# Side-chain swaps in a nanobody against a MazF family protein

The target is a MazF family transcriptional regulator, and the sequence used here may represent just one domain.

Target sequence: MKFGTMYNQGDIVIVPFPFSDLSAIKQRPVLILSKDKDIKDSEDVITCGMTSYLKNAKYSIMIENKDLEIGYIPVKSRIKLDKIFTLDKKTIIKKVAKINKQTLEKVKKEFVNLI

Its binding site is built mostly from strands, with neighbouring loops and a little helix. The binder is a 126-residue nanobody (VHH).

Starting design: EVQLVESGGGLVQPGGSLRLSCAASGFTDDYGIEYWVRQAPGKGLEWVATIVLNSGYTYYVDSVKGRFTISRDNAKKSLYLQMNSLRAEDTAVYYCARDRDNYGSYFNGGSGTTYRGQGTLVTVSS

This is the structural model for those sequences.
Amino acid sequence: MKFGTMYNQGDIVIVPFPFSDLSAIKQRPVLILSKDKDIKDSEDVITCGMTSYLKNAKYSIMIENKDLEIGYIPVKSRIKLDKIFTLDKKTIIKKVAKINKQTLEKVKKEFVNLI
Amino acid sequence: EVQLVESGGGLVQPGGSLRLSCAASGFTDDYGIEYWVRQAPGKGLEWVATIVLNSGYTYYVDSVKGRFTISRDNAKKSLYLQMNSLRAEDTAVYYCARDRDNYGSYFNGGSGTTYRGQGTLVTVSS
């Protein structure tokens, strides 16, 4: 049995996600955006999506393994800051990585550009 | 070898109840999801309900909320769907499903392995 998992801002986690046609559920990576205090104090976390499609797009940041503080990702990916979701922490299946401080600051800067 | 076997389907009147079971053999781990999908006659697959194995968190398609309950007995490695207040539109073959943990596939759009049973028929009719 696995006991309590603490999540932090900048964690890359796996969550269940329905197919767009609702025919099945797949597991997808998302980035936790919520501040650590808010993660601790809430049932919900603010997240944004990730994709392995590498076409340059507005409001996205390319990441690769050099951009991680912890763990690894199997392919270069883009963080999609315009694909924002609030999720219940209990839907999180596992942590797989965490972005480093420099990358987190880029994420915050680009997130502000949405508005 | 991995097997998923559904049971518990049958004929029931509108407003009735059925409990579906899914026995899994071959694998059990603490992570991932198990879920039910259904296929009505002449239609495509529709997702019904999911349980997150490690947290026990559940969620449902809107059309079954408040009527269906997904649950899992971790010791028996069995998944259940309690279906109450059944309606004619719930008539379908019901399949249980489980995704295998495959880290690489999470980033490649879910090209991992999905296991699904043979299905069990539920008919809701007067």

Numbering runs sequentially along each chain and follows no antibody scheme. All structures and binding outcomes described here come from computation, and none has been measured.

In the starting model, the binder's CDR1 loop lies against target P16, I25, Q27 and I93. CDR2 meets target P16 and the stretch from D88 to I93, where it hydrogen-bonds to the backbone. CDR3 covers nonpolar target residues, including I14, P29, I73, P74 and V96, and makes polar contacts with target Q27, S52, Y72 and K94. Each candidate is made from, and compared with, the best design so far, called the template.

## 1. Candidate V52Y, D101E, F107W, G109E

The swaps under evaluation are V52Y, D101E, F107W and G109E, and the result is predicted to bind far more loosely than the template. In the template, binder D101 forms a salt bridge with target K94, while binder F107 rests on target P29, I73 and P74. Binder V52 and G109 only graze the target.

The candidate cannot be placed reliably, so its contacts are unknown. Every swap adds bulk, which makes crowding a plausible cause.

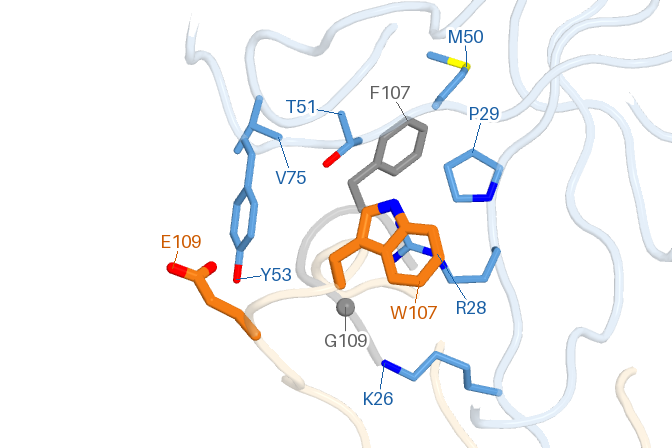
F107W and G109E laid onto the template's pose near target R28, P29 and M50, with old side chains gray, new ones orange and target residues blue. Dashes in these pictures mark polar contacts in a single prediction; the text goes by what most predictions agree on, which may be fewer bonds.

## 2. Candidate Y103T, Y106L

For the variant with Y103T and Y106L, predicted affinity is lower than the template's. Binder Y103 lies against target Y72, P74 and V96 and hydrogen-bonds to the Y72 backbone. Binder Y106 covers target I14 and Q27 and hydrogen-bonds to the latter.

No dependable pose emerges. Replacing both aromatic rings with smaller side chains probably gives up buried surface, and leucine has no hydroxyl to offer target Q27.

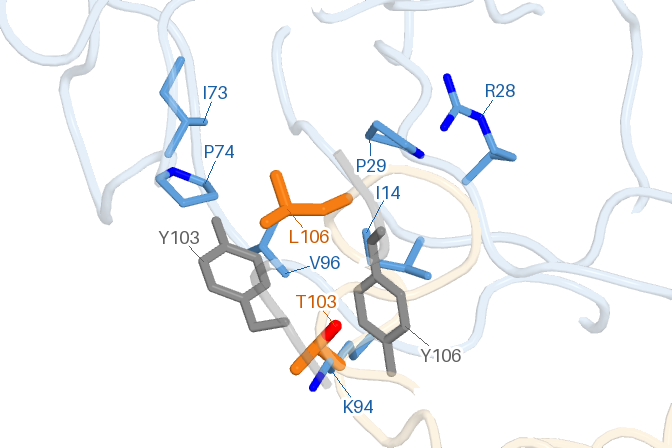
Y106L and Y103T overlaid on the template's pose, with target I14, P29, P74 and V96.

## 3. Candidate S55D, Y103M

Once S55D and Y103M are made, the modelled interaction is severely undermined. In the template, binder S55 sits against target K90 and hydrogen-bonds to its backbone, while binder Y103 reaches target Y72, P74 and V96.

The new arrangement is uncertain. Aspartate might seem suited to a nearby lysine, but it cannot donate a hydrogen bond as serine can. That may matter here, although the methionine could also contribute.

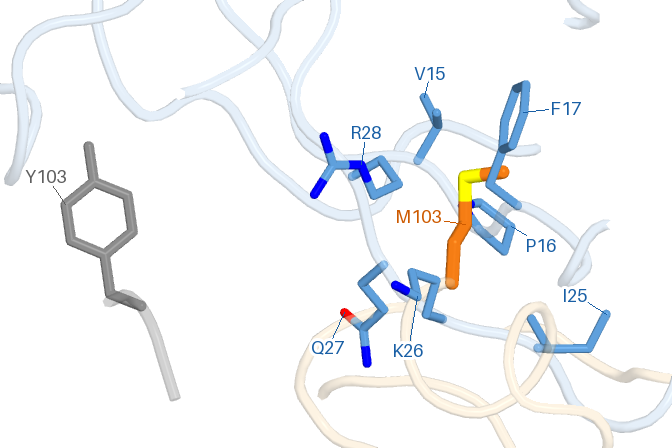
Y103M superimposed on the template's pose, with target P16, I25, K26 and Q27.

## 4. Candidate L53I, Y103I

Following L53I and Y103I, the complex shows greatly improved predicted binding. Binder I103 gives up the tyrosine's contacts with target Y72, keeps target P74 and V96, and adds target K94. Binder position 53 has no consistent contact before or after, and binder W47 loses its backbone hydrogen bond to target L22.

A compact, branched hydrocarbon may fit better among proline, valine and the aliphatic stem of lysine, even at the cost of hydrogen bonds. An indirect contribution from L53I cannot be excluded. Both swaps enter the template.

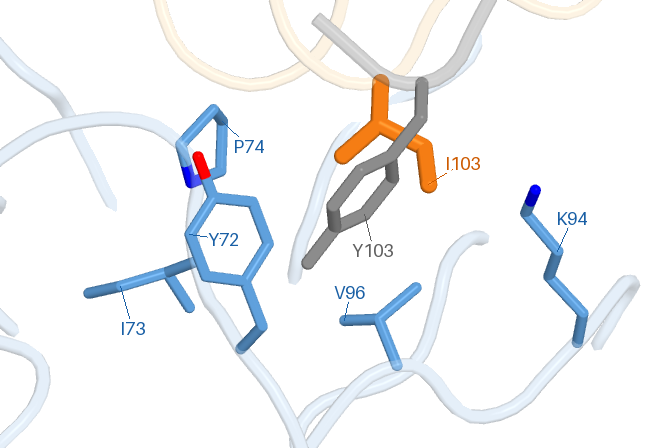
Y103I beside target Y72, I73, P74, K94 and V96.

## 5. Candidate S55E, F107N

Introduced into the new template, S55E and F107N are a major setback for predicted binding. Binder F107 in this template contacts target P29, I73, P74 and V96, a nonpolar patch that the small, polar asparagine should cover poorly. Glutamate at binder position 55 also removes the hydroxyl that bonds to the target K90 backbone. Either change could be responsible, and there is no trustworthy structure to decide between them.

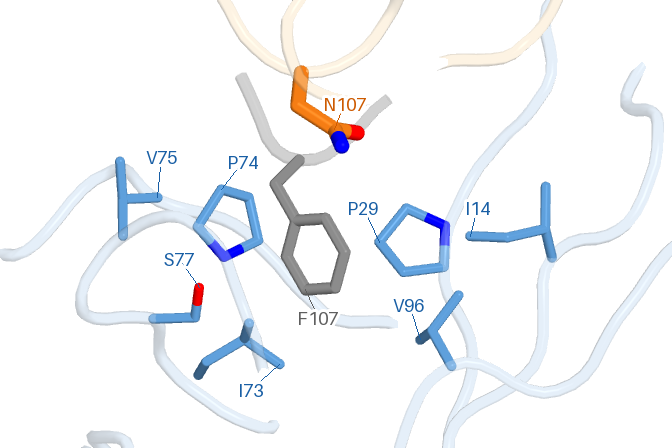
F107N laid onto the template's pose among target P29, I73, P74 and V96.

## 6. Candidate I33Y, I103E, Y106S, G110Q

The sequence containing I33Y, I103E, Y106S and G110Q is expected to bind much more loosely. In the template, binder I33 and Y106 both meet target Q27, reaching target P16 and I14 respectively. Binder G110 skims target K26.

With the pose unresolved, the reasons are conjecture: serine strips a ring from target I14, glutamate brings charge beside target P74 and V96, and the other swaps demand more room.

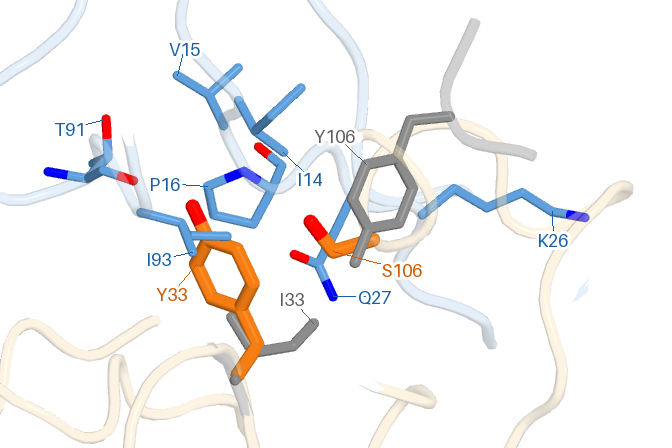
Y106S and I33Y overlaid on the template's pose, with target I14, P16, Q27 and I93.

## 7. Candidate I33T, V52P, D101Q, N108Q

Here I33T, V52P, D101Q and N108Q are evaluated, and the computed binding is far looser than the template's. Neutral glutamine cannot reproduce the salt bridge from binder D101 to target K94. The swaps also alter binder N108, which hydrogen-bonds to target S52, and binder I33, which leans on target P16 and Q27. Proline at binder position 52 may distort CDR2, but the model settles on no clear pose against which to check this.

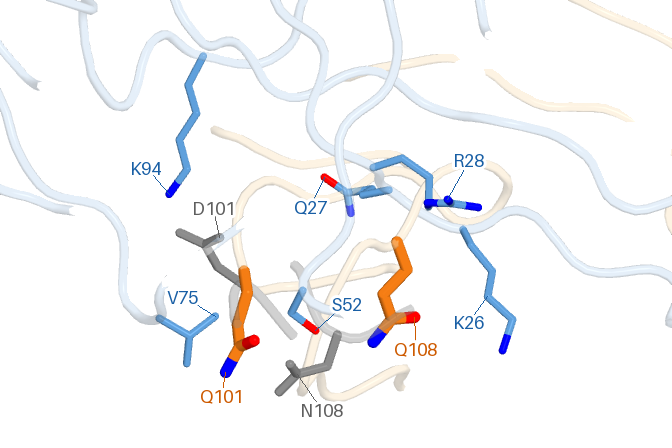
N108Q and D101Q superimposed on the template's pose, with target S52, V75 and K94.

## 8. Candidate T50M, Y57N, D99N, Y106L

The variant carrying T50M, Y57N, D99N and Y106L has lower predicted affinity than the template. Binder L106 still touches target I14 and Q27 but loses the hydrogen bond. Binder N57 gives up the tyrosine's contacts with target D88 and T91 and bonds to the target K90 backbone, while binder S55 loses its hold there.

There are gains too: binder M50 reaches target P16 and I25, binder N99 hydrogen-bonds to target Q27, and binder Y35 bonds to the target I25 backbone. These apparently fail to repay the losses.

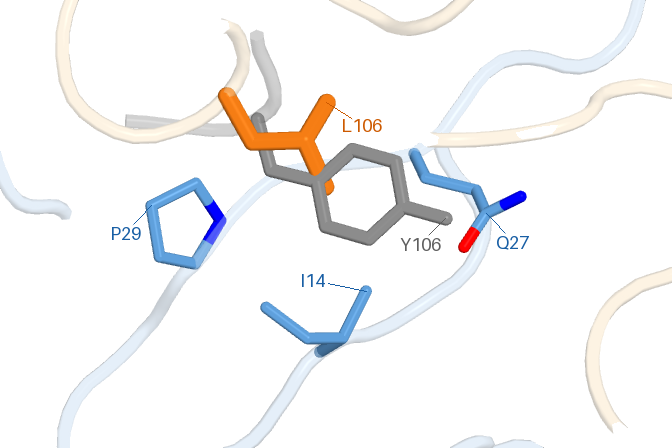
Y106L beside target I14, Q27 and P29.

## 9. Candidate N108S, T114A

With N108S and T114A in place, the interaction is predicted to weaken. Binder S108 only brushes target S52, where asparagine makes a hydrogen bond, and binder A114 gains a faint contact with target K26.

Nearby, binder I103 leaves target K94, binder Y106 loses its hydrogen bond to target Q27, and binder F107 loses its backbone-to-backbone bond with target S52. This suggests a less securely seated CDR3, which added contacts from binder Y35 and W47 do not offset.

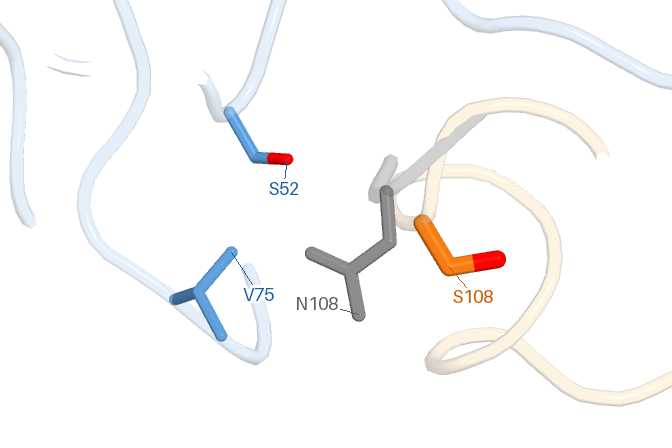
N108S beside target S52 and V75.

## 10. Candidate S55Q, D99Y

Following S55Q and D99Y, the modelled complex shows sharply impaired binding. In the template, binder S55 bonds to the target K90 backbone and binder D99 lightly touches target Q27. The candidate's placement is unreliable. Glutamine can donate a hydrogen bond but may be too long to stand in for serine, and tyrosine may crowd the base of CDR3.

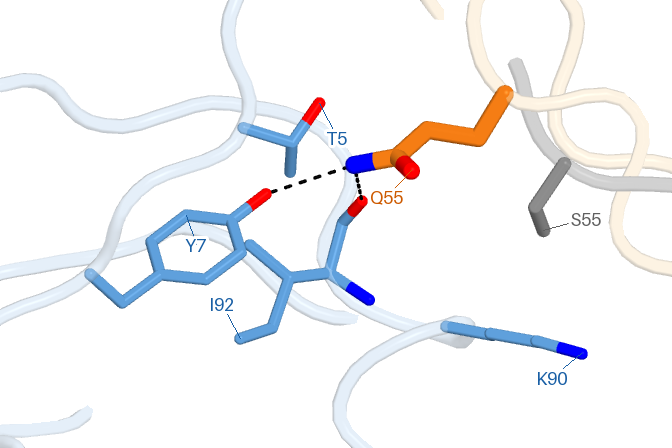
S55Q with target T5, Y7, K90 and I92.

## 11. Candidate V52M, Y59T, G104I, N108Y

Introduced together, V52M, Y59T, G104I and N108Y are a large setback for computed binding. They remove the binder Y59 ring from target P16 and the binder N108 amide from target S52. They also enlarge binder V52, at the edge of target P16 and its neighbours, and binder G104, just within reach of target P74. Lost contacts and crowding are both plausible, though no firm pose shows which applies.

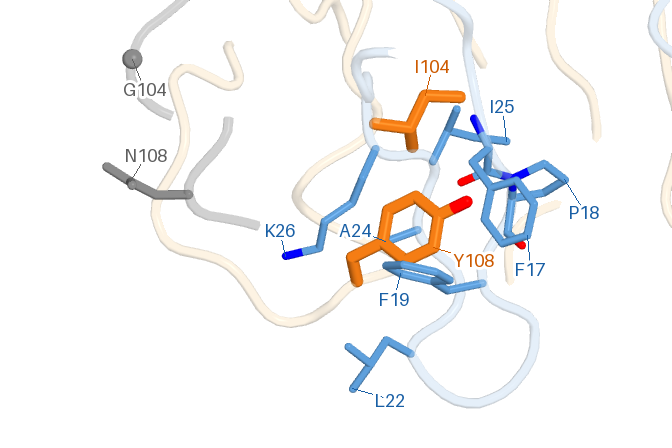
N108Y and G104I laid onto the template's pose, with target P18, L22, I25 and K26.

## 12. Candidate S105N, G112P

The sequence containing S105N and G112P is predicted to bind more tightly. Neither binder position makes a lasting target contact, before or after. Elsewhere, binder I103 loses target K94, and binder F107 loses its backbone-to-backbone bond with target S52.

The contacts do not explain the gain. Proline in place of glycine restricts the backbone and might help hold CDR3 in shape. Both swaps are carried forward.

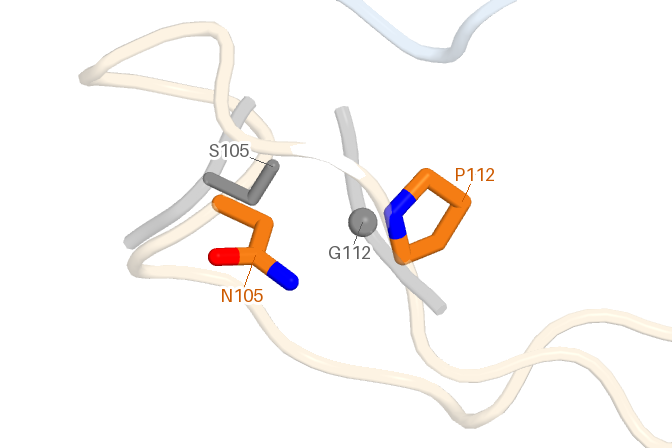
S105N and G112P, with no target residue close enough to be drawn.

## 13. Candidate R100K, G104S, N108S, S111P

The swaps evaluated are R100K, G104S, N108S and S111P, and the result is a tighter predicted binder than the template. Binder positions 104 and 108 remain in marginal contact with target P74 and S52 respectively. Binder position 100 still has no regular partner, and binder P111 drops the serine's slight contact with target K26. Binder I103 regains target K94.

Another proline may further steady the loop. N108S, also present in candidate 9, may cost less now because this template's asparagine already lacks its hydrogen bond. All four swaps join the template.

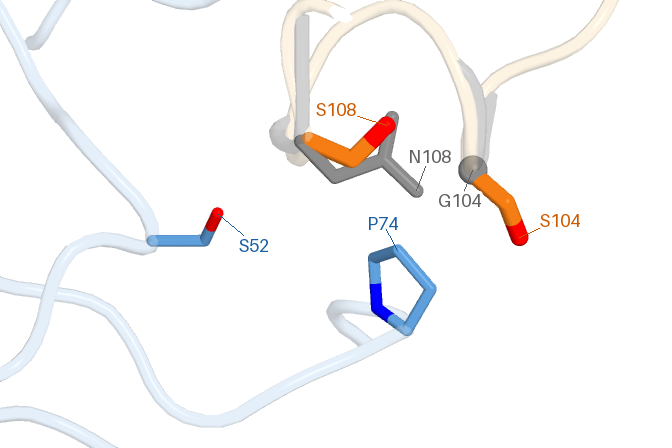
N108S and G104S beside target S52 and P74.

## 14. Candidate V52I, S55P, Y57F, S104D

For the variant with V52I, S55P, Y57F and S104D, predicted affinity is far lower. Binder P55 cannot make the serine's hydrogen bond to target K90, and binder F57 keeps target T91 but loses D88 and K90. Binder I52 settles against target P16, while binder D104 remains at the fringe of target P74.

The pose shifts: binder I33 and Y59 leave target P16, and binder N54 loses its bond to the target I93 backbone. The CDR2 hydroxyls may help position the whole binder, though their effect is not isolated.

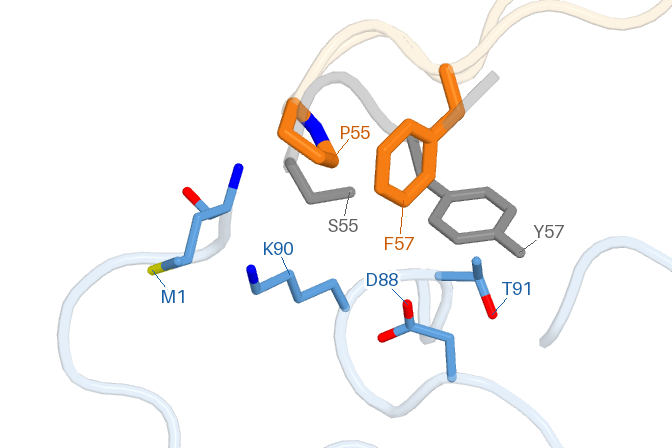
Y57F and S55P beside target D88, K90 and T91.

## 15. Candidate I103S, F107L

Once I103S and F107L are made, the predicted interaction is badly undermined. Binder S103 loses target P74 and V96 and scarcely reaches K94. Binder L107 retains target P29, I73, P74 and the hydrogen bond to S52, but it too loses V96.

Binder Y106 also disengages from target Q27, although binder I33 and W47 gain contacts. Poorer coverage of the nonpolar patch is a likely explanation.

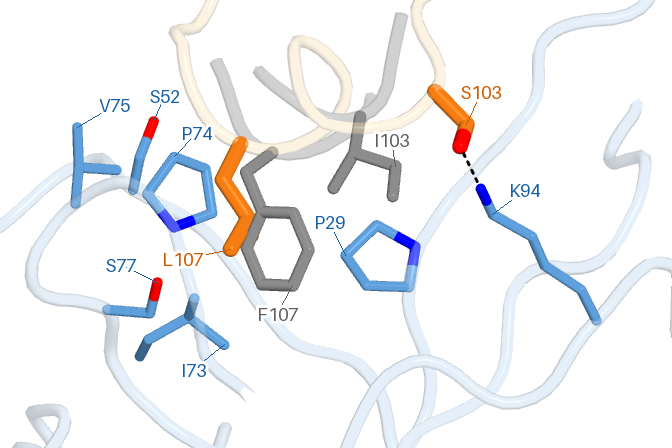
F107L and I103S with target P29, I73, P74 and K94.

## 16. Candidate I33Q, Y106D

Following I33Q and Y106D, the complex shows heavily impaired computed binding. Binder Q33 trades target P16 and Q27 for I93, and binder D106 keeps only target I14, setting a charge against a hydrocarbon side chain.

Binder D99 picks up a hydrogen bond to target Q27, but binder Y31, N54 and Y57 each lose contacts. Target Q27 seems to need close packing as well as a polar partner.

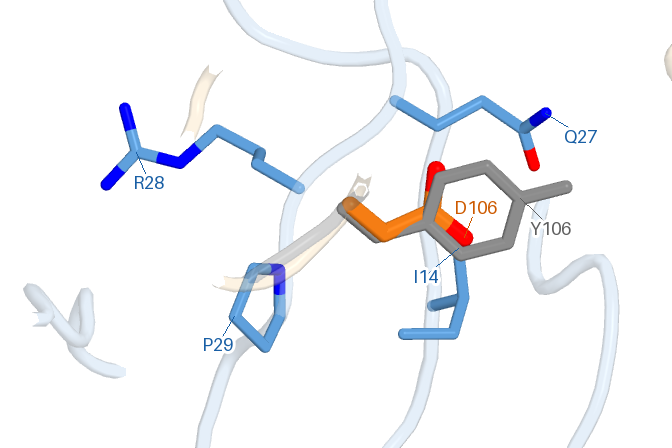
Y106D beside target I14, Q27, R28 and P29.

## 17. Candidate D99S, S108N

Introduced into the template, D99S and S108N are a setback for predicted binding. Binder S99 hydrogen-bonds to target Q27, which the aspartate only grazes, while the restored binder N108 does not recover its bond to target S52. Binder I33 and Y35 gain contacts, and binder Y59 leaves target I25. These changes do not readily account for the decline, and the template stands.

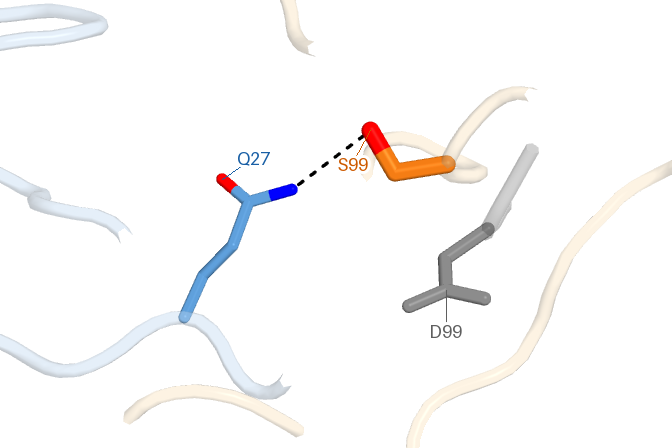
D99S beside target Q27.

## What this target wants from a binder

The best design is candidate 13, which carries L53I, R100K, Y103I, G104S, S105N, N108S, S111P and G112P. It is predicted to bind far better than the starting design, and its interface is modelled with confidence.

Final design: EVQLVESGGGLVQPGGSLRLSCAASGFTDDYGIEYWVRQAPGKGLEWVATIVINSGYTYYVDSVKGRFTISRDNAKKSLYLQMNSLRAEDTAVYYCARDKDNISNYFSGGPPTTYRGQGTLVTVSS

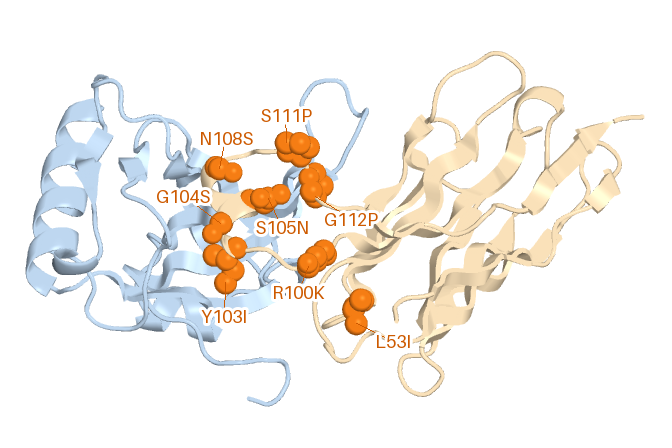
The whole final complex, with the target pale blue, the binder pale orange and side chains that differ from the start as orange spheres.

The predictions favor hydrophobic coverage of target P29, I73, P74 and V96, supplied by a branched isoleucine at binder position 103 and a phenylalanine at 107. Binder Y106 offers both a ring and a hydroxyl to the surface formed by target I14 and Q27, and the acidic binder D101 pairs with target K94.

Across the rest of the site, they favor small hydrogen-bond donors, binder N54 and S55, against the backbone of target I93 and K90. Binder Y31, I33, W47, Y57 and Y59 supply aromatic and aliphatic packing around target P16, I25 and the D88 to K94 stretch. Prolines at binder positions 111 and 112, off the interface, accompany predicted gains.

The predictions argue against small or polar replacements at binder positions 103 and 107, removing the tyrosines at 57 and 106, and disturbing I33, V52, S55 or D101. Because swaps always come in groups, these preferences are inferences. Extra hydrogen bonds alone are a poor guide, and the favored designs keep the nonpolar patch covered and CDR2 seated against the target backbone.